# Side-chain substitutions in a minibinder against a Haladaptatus DUF7344 protein

A surface that mixes exposed nonpolar side chains with polar and charged ones poses a double problem: a binder must cover the former without leaving the latter stripped of water and unpartnered. The site examined here, on a DUF7344 domain-containing protein from Haladaptatus, combined leucines, a cysteine and a phenylalanine with serines and arginines.

Target sequence: MAQHQRPSLPLSEACQILSSHYRRQLLCYLQTKDADVANLDELVTHIHKKSKRETTPEQVRILLIHTHIPKLADYGVIEFDRRNKDIRYRDGTKLEDFLELLPAHTHST

Starting 68-residue minibinder: SVDPFFMEFKKVGEEVIDKLPKKLQRYFRRRLAKIHNKFKRARQKDKKAVLSELYSLFDEVNEDLEKQ

A model of the two together, with the target as the first chain:
């Protein structure tokens, strides 16, 4: 009887998750936060600041709410608290190993 | 090792490239082949940087796809 019902993500699913610039930036930002939690407003500001595209913060917010956050939640990579608009990274995926493969954005490694 | 991740990510990207007009497919496949060869030659310490080049290529692919 297996009580661990959430296996690690297959490589193919991890690659699908990491194929989006927005999802990579969201996940990398969460890794910098204490307790791996960030508010939606923080994420929008961070991702918009990192984007070279001609998007507004509101366009980023719409994409996160309607596309990227639901997709990450469906994979079990994050939890979204709609009341407080907090996003929490879920432990136990292989995704942090793959995130270490991304270039450092804040400090040298 | 990053090699299985690179190969799987390349596969995912090729599927996206296939959705572009044929002219752009040839352009991106040529660039992808150059990145793959660079990855195969790279020392272990440099493989992450080459993987980053792959991410940047697919960001360009997705941008061009959005213009369709």
């Amino acid at each position: 009887m297996a009580q661990h019902q959430r296996p690690s993500l297959p490589l193919s699913e991890a690659c699908q998750i990491l194929s989006s610039h927005y999802r990579r930036q969201l996940l990398c930002y969460l890794q910098t936060k204490d307790a791996d939690v960030a508010n939606l407003d923080e994420l929008v500001t961070h991702i918009h600041k990192k984007s070279k595209r001609e998007t507004t913060p509101e366009q980023v917010r719409i994409l996160l709410i309607h596309t990227h956050i639901p997709k990450l939640a469906d994979y079990g990579v994050i939890e979204f608290d709609r009341r407080n608009k907090d996003i929490r990274y879920r432990d136990g995926t292989k995704l942090e190993d793959f995130l270490e493969l991304l270039p450092a954005h804040t400090h040298s490694t | 090792s990053v090699d299985p991740f690179f190969m799987e990510f390349k596969k995912v990207g090729e599927e996206v490239i296939d959705k572009l007009p044929k002219k752009l497919q040839r352009y991106f496949r040529r660039r992808l082949a150059k990145i793959h060869n660079k990855f195969k030659r790279a020392r272990q310490k440099d493989k992450k940087a080459v993987l980053s080049e792959l991410y940047s290529l697919f960001d360009e692919v997705n941008e061009d796809l959005e213009k369709q």

All structures and outcomes were computed, and none was measured in a laboratory. Each design was made from and compared with the template, meaning the best design up to that point, and substitutions were carried forward only where stated.

## Helix 1 and the nonpolar patch

The binder's Phe5 lay against target Leu11, Cys15, Leu18, Phe98 and Leu101. With Phe5→Glu on the binder, predicted binding was down relative to the template. Glu5 could not be placed with confidence. The likely cause was the loss of a large hydrophobic ring, together with the cost of bringing a carboxylate into nonpolar surroundings.

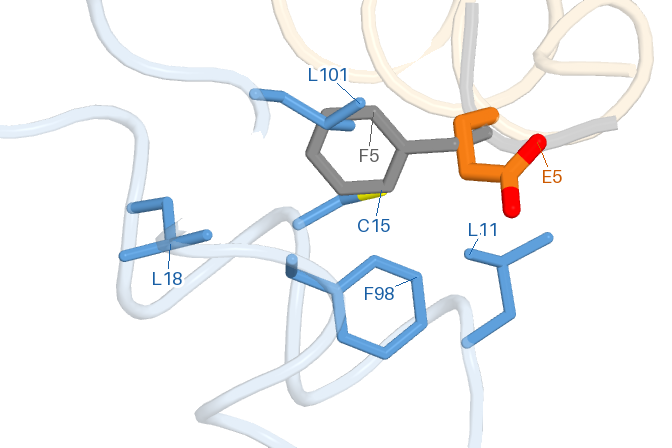
Phe5→Glu beside target Leu11, Cys15, Leu18, Phe98 and Leu101, with the old side chain gray, the new one orange and target residues blue. Each close-up shows one of several predicted models, with close polar atoms joined by dashes; the discussion ignores those that don't recur across predictions.

The next design combined Phe9→Val and Glu15→Asp. Phe9 had contacted target Cys15, Leu18 and Ser19, while Glu15 grazed target Gln16. When both substitutions were introduced, modelled binding stayed about the same. Val9 reached only target Cys15, and Asp15 had no steady partner. Binder Val12 also settled against Cys15, perhaps offsetting the missing ring.

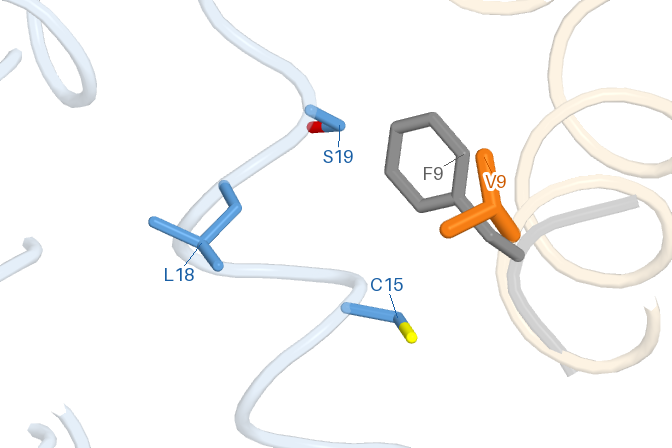
Phe9→Val with target Cys15, Leu18 and Ser19.

## The middle of helix 3

Phe58→Ile replaced a binder residue that made no lasting contact with the target. The outcome was a large predicted stabilization of the complex, and this design became the template. Ile58 only brushed target Ser19, but binder Val12, Glu15 and Glu63 gained contacts with target Cys15, Gln16 and Arg53, respectively. The smaller side chain may have let both helices seat better.

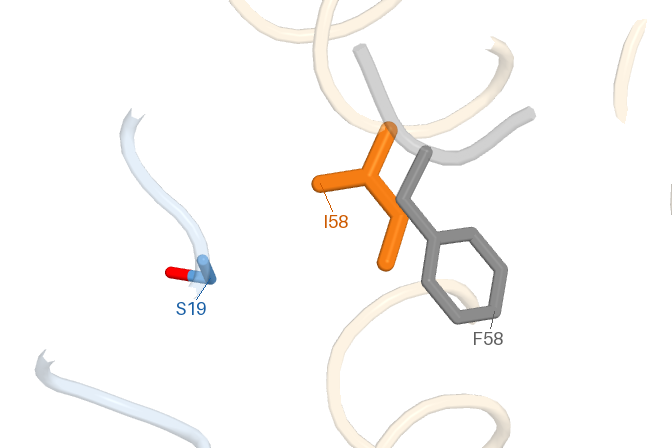
Phe58→Ile with target Ser19.

Binder Tyr55 now rested on target Leu102 and Pro103. The computed consequence of Tyr55→Leu for complex formation was a large gain, and the substitution was carried forward. Leu55 made only light contact with target Leu18, Arg24 and Thr106. These contacts hardly explained the gain, which may instead have reflected relief from aromatic bulk.

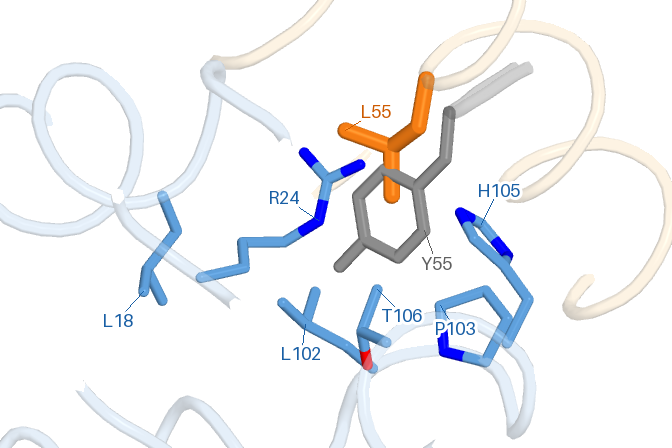
Tyr55→Leu with target Leu18, Arg24, Leu102, Pro103 and Thr106.

## Around target Ser19 and Arg24

Phe9→Met was paired with Val16→Lys. In this template Phe9 touched target Cys15, Leu18, Ser19 and Leu102, and Val16 had no regular partner. With the pair on the binder, predicted binding went up, and the design became the template. Met9 kept all of those contacts except Leu102, Lys16 just reached target Ser19, and binder Phe5 and Leu55 closed onto target Leu18 and Arg24, respectively. Flexible methionine may have eased neighbouring packing, although neither substitution could be credited alone.

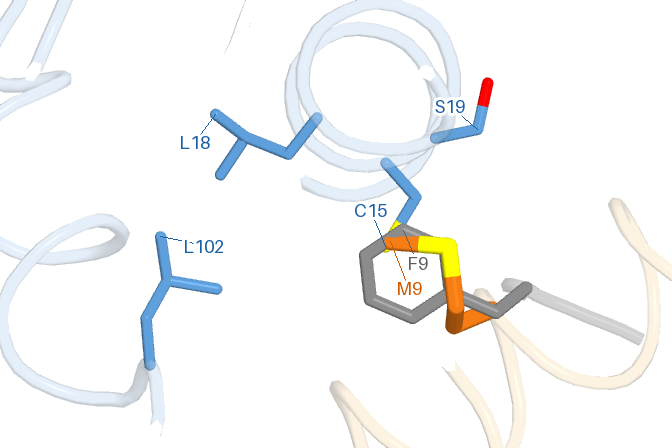
Phe9→Met with target Cys15, Leu18, Ser19 and Leu102.

When Met9→Gln was introduced at the binder position facing target Cys15, Leu18 and Ser19, expected binding remained much the same. Gln9 lost Leu18 but hydrogen-bonded to the backbone of Cys15. A polar side chain of similar length apparently exchanged some packing for a hydrogen bond at little cost.

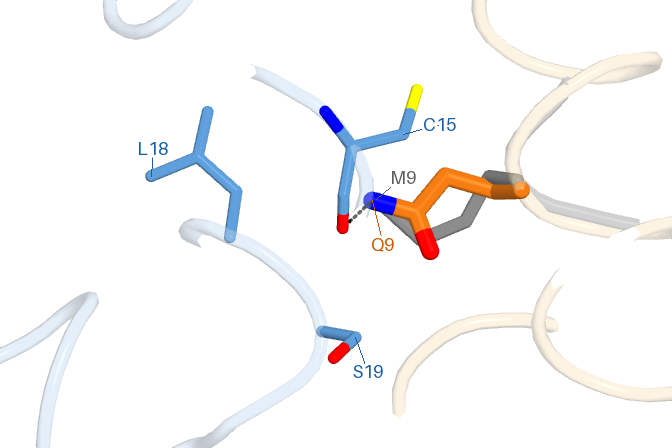
Met9→Gln with target Cys15, Leu18 and Ser19.

Lys16→Arg and Leu51→Lys altered binder residues that lightly touched target Ser19 and Leu101, respectively. Together they destabilized the modelled complex. Arg16 hydrogen-bonded to target Gln16 and Ser19 but approached target Arg23, Lys51 still grazed Leu101, and binder Val12 lost its packing. Charge repulsion, or a lysine beside the nonpolar patch, may have outweighed the new bonds.

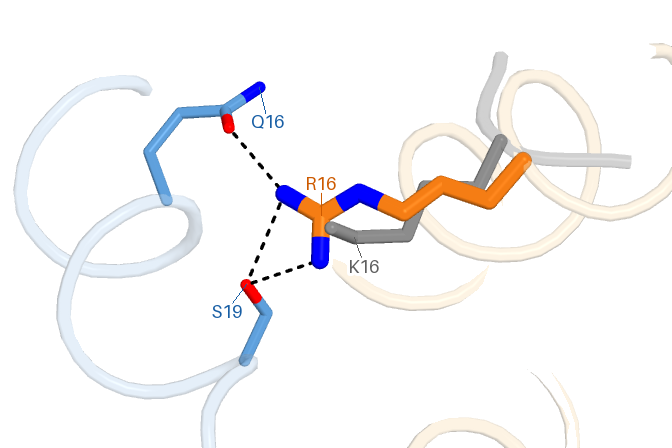
Lys16→Arg with target Gln16 and Ser19.

Another design joined Val2→Leu to Asp59→Met. Val2 had skimmed target Leu101, and Asp59 had formed a salt bridge with target Arg24. The predicted consequence for complex formation was a large loss. Leu2 packed against Leu101, Met59 lay on target His21 with the salt bridge gone, and binder Lys48 lost its hydrogen bond to target Glu100. A nonpolar residue in the polar surroundings of position 59 was a plausible cause, but the substitutions were not separated.

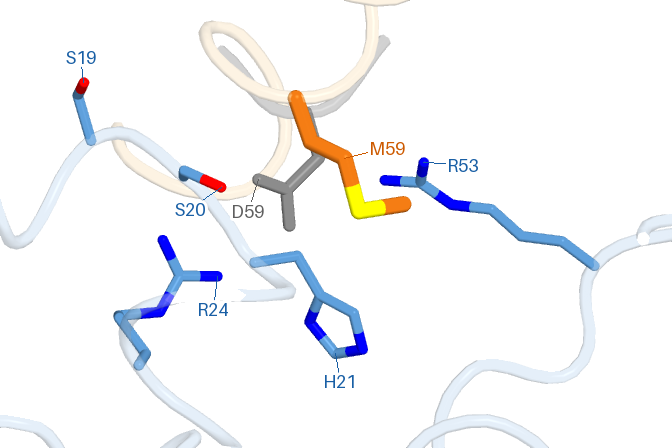
Asp59→Met with target Ser19, Ser20, His21, Arg24 and Arg53.

Met9→His and Leu55→Trp replaced the methionine on target Cys15, Leu18 and Ser19 and the leucine on target Arg24. With both on the binder, computed binding was far below that of the template. His9 lost Ser19, whereas Trp55 added target Leu101 and Leu102. More contact thus did not ensure a better design. Aromatic bulk at position 55 may have been unfavorable, as the tyrosine result suggested, though histidine could also have contributed.

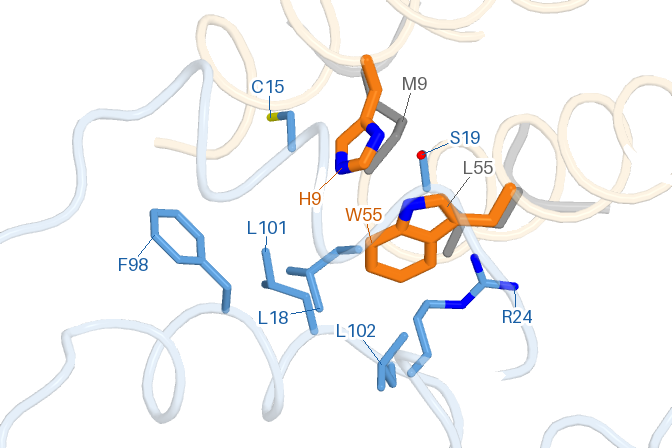
Leu55→Trp and Met9→His with target Cys15, Leu18, Ser19, Arg24, Leu101 and Leu102.

## Helix 3 and the target loops

Binder Ser52 sat against target Pro103, and binder Asp64 made no consistent target contact. When Ser52→Gly and Asp64→Gly were introduced, predicted binding hardly moved. Gly52 kept a slight contact with Pro103, and Gly64 remained unengaged. Binder Lys48 spread onto target Leu102 and Pro103, possibly compensating for the lost serine.

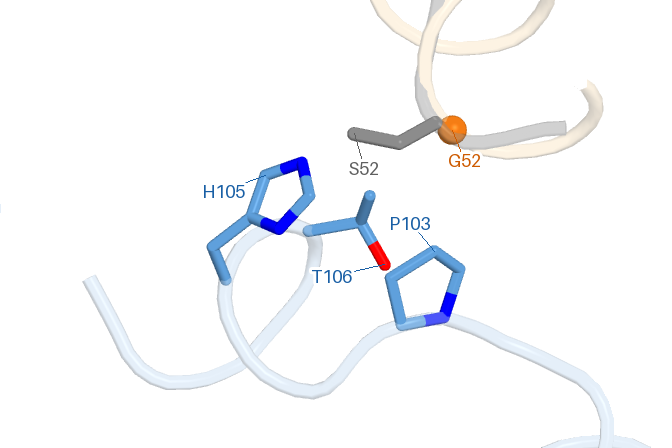
Ser52→Gly with target Pro103, His105 and Thr106.

Glu66→Arg reversed the charge of a binder residue salt-bridged to target Arg53. It left the modelled stability of the complex essentially unchanged. Arg66 found no steady partner, suggesting that the bridge had contributed little, as is common for ion pairs exposed to water.

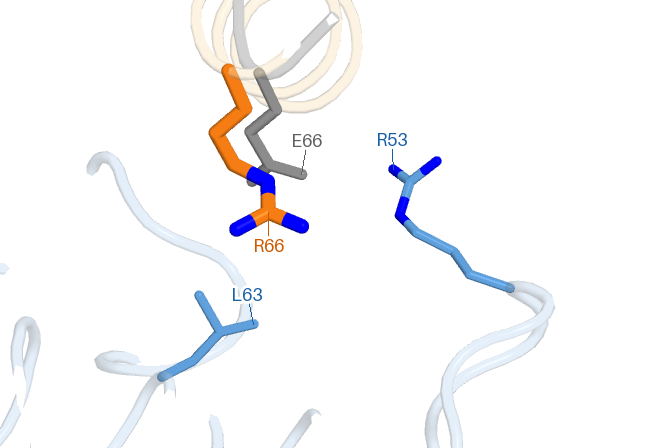
Glu66→Arg with target Arg53 and Leu63.

Binder Glu63 also formed a salt bridge with target Arg53 and packed against it. Glu63→Arg made no appreciable difference to predicted complex formation. Arg63 retained the packing despite the neighbouring like charge, perhaps because solvent screened the repulsion.

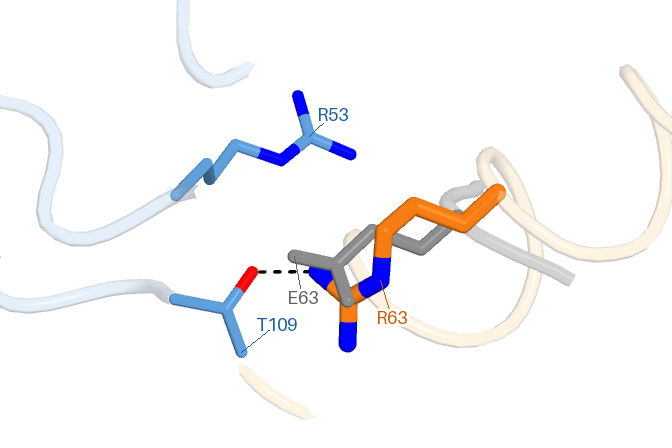
Glu63→Arg with target Arg53 and Thr109.

## The rim at target Leu101

Binder Val2 made only glancing contact with target Leu101. With Val2→Phe on the binder, computed binding was flat relative to the template. Phe2 packed more fully on Leu101, but this position near the chain end may have been too mobile for the added contact to matter.

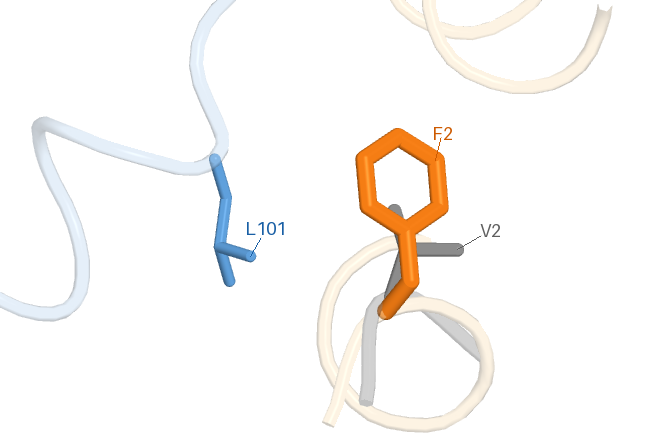
Val2→Phe with target Leu101.

Val2→Ile was combined with Met9→Gln, altering both the light contact with target Leu101 and the packing on target Cys15, Leu18 and Ser19. When the pair was introduced, predicted binding stayed about level. Ile2 still only skirted Leu101, Gln9 again bonded to the Cys15 backbone, and binder Ile58 lost its packing on Ser19. The hydrogen bond may again have balanced reduced packing.

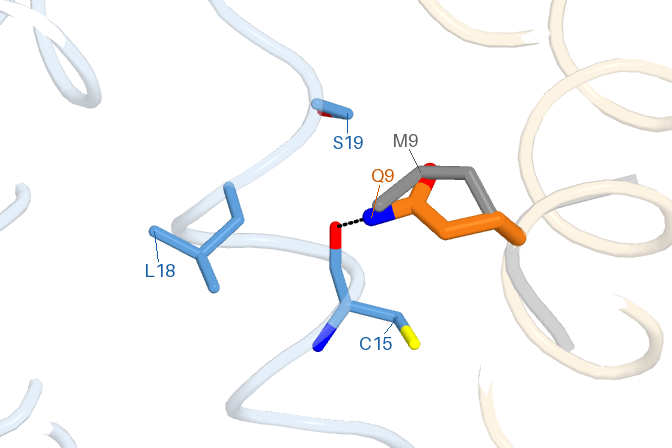
Met9→Gln, in the design with Val2→Ile, beside target Cys15, Leu18 and Ser19.

Binder Lys48 hydrogen-bonded to the backbone of target Glu100 and leaned on target Leu101. Lys48→Phe left the complex about as stable in the prediction. Phe48 preserved the Leu101 contact without the hydrogen bond, which therefore appeared dispensable.

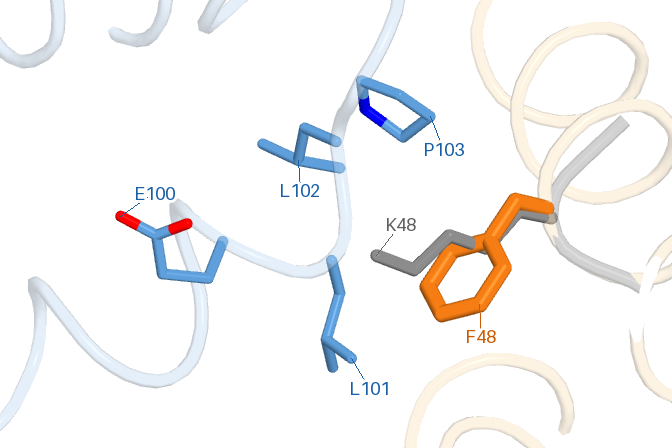
Lys48→Phe with target Glu100, Leu101, Leu102 and Pro103.

## The helical faces at target Cys15 and Arg24

Binder Glu8 lay across target Leu11, Ser12 and Cys15. Glu8→Thr had no clear consequence for modelled complex formation. Thr8 touched the same residues, implying that this position supplied packing and did not need a charge.

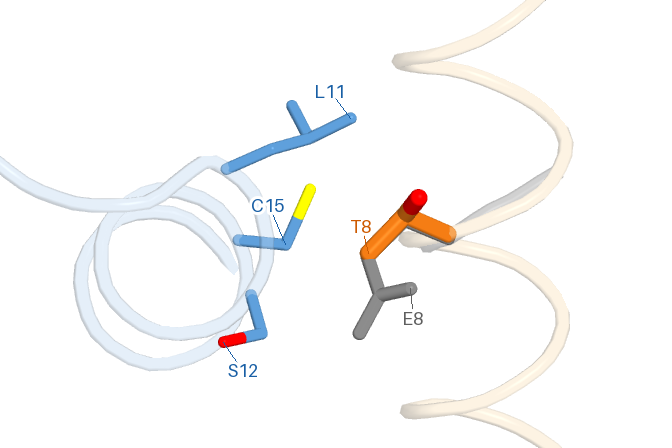
Glu8→Thr with target Leu11, Ser12 and Cys15.

In this template, binder Phe5 covered target Leu11, Cys15, Leu18, Phe98, Leu101 and Leu102. With Phe5→Trp on the binder, predicted binding was level with the template. Trp5 gained target Ala14 and gave up Leu18 and Leu102. The patch seemed to accept either aromatic ring, in contrast to glutamate.

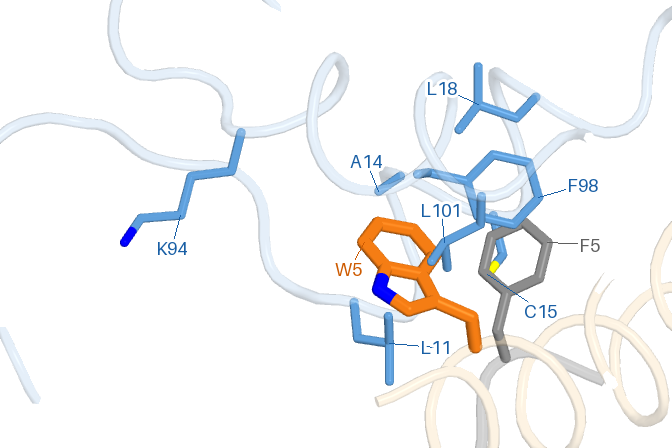
Phe5→Trp with target Leu11, Ala14, Cys15, Leu18, Phe98 and Leu101.

Binder Val12 contacted target Cys15 and Gln16. When Val12→Thr was introduced, expected binding stayed about the same. Thr12 kept only Gln16, to which binder Glu15 gained a hydrogen bond. Threonine's similar branched shape probably limited the disturbance.

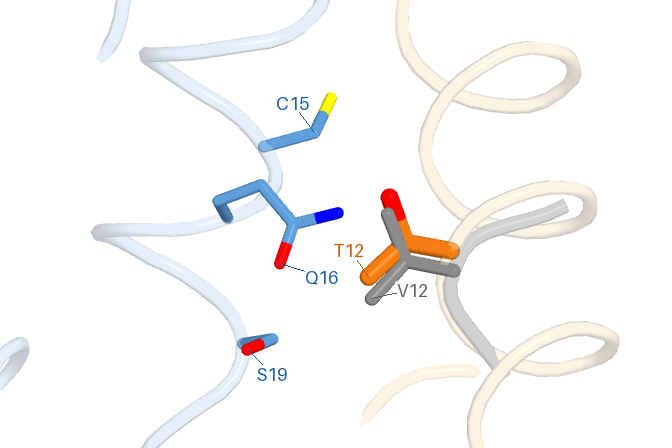
Val12→Thr with target Cys15, Gln16 and Ser19.

Leu55→Ile and Asp59→Ser changed the binder residues that engaged target Arg24 through packing and a salt bridge. The pair left the computed stability of the complex largely unchanged. Ile55 shifted to target Leu102 and Thr106, while Ser59 hydrogen-bonded through its backbone to target Arg53 and also bonded to the backbone of target Thr109. The salt bridge thus appeared replaceable, at least where other polar contacts formed.

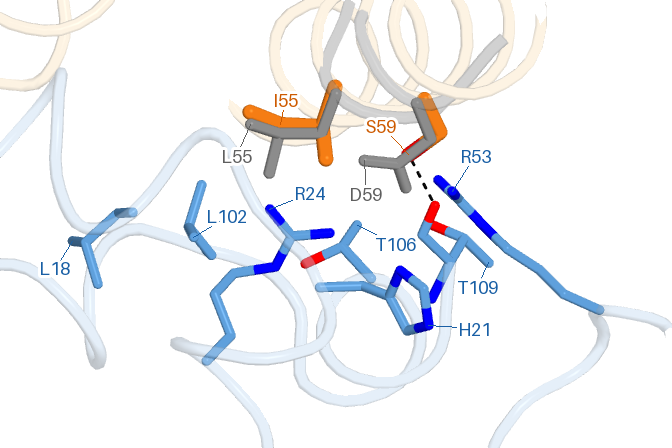
Leu55→Ile and Asp59→Ser with target Arg24, Arg53, Leu102, Thr106 and Thr109.

## The interface as a whole

The best design carried Phe58→Ile, Tyr55→Leu, Phe9→Met and Val16→Lys. It ranked far above the starting design, and its interface was predicted with confidence.

Sequence of the best design: SVDPFFMEMKKVGEEKIDKLPKKLQRYFRRRLAKIHNKFKRARQKDKKAVLSELLSLIDEVNEDLEKQ

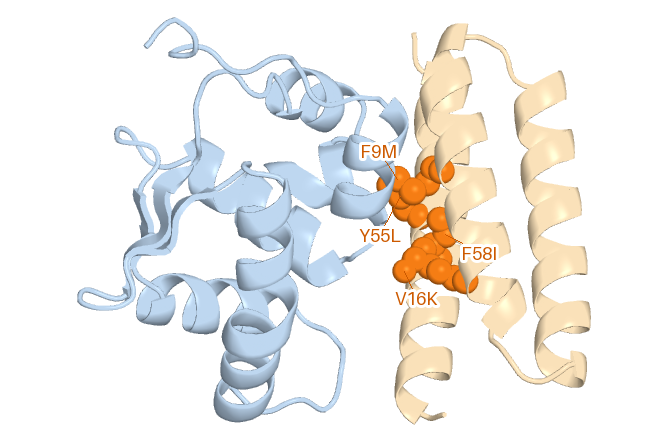
The whole complex, with the target pale blue, the binder pale orange and the side chains that differ from the start as orange spheres.

On binder helix 1, the predictions favored an aromatic residue at position 5 over the target's nonpolar patch around Leu11, Cys15, Phe98 and Leu101. Positions 8, 9 and 12 extended this packing and tolerated polar residues, with methionine and glutamine serving about equally at 9. On helix 3, the largest predicted gains came from aliphatic side chains in place of aromatic ones: leucine at 55, against target Arg24, and isoleucine at 58, against target Ser19. Position 59 seemed best kept small and polar. The binder's peripheral positions 48, 52, 63 and 66 accepted the substitutions tried, and neither salt bridge to target Arg53 appeared individually necessary.

The predictions argued most directly against a carboxylate at binder position 5. With less certainty, because these came in pairs, they also disfavored tryptophan at 55 with histidine at 9, methionine at 59 with leucine at 2, and arginine at 16, near target Arg23, with lysine at 51.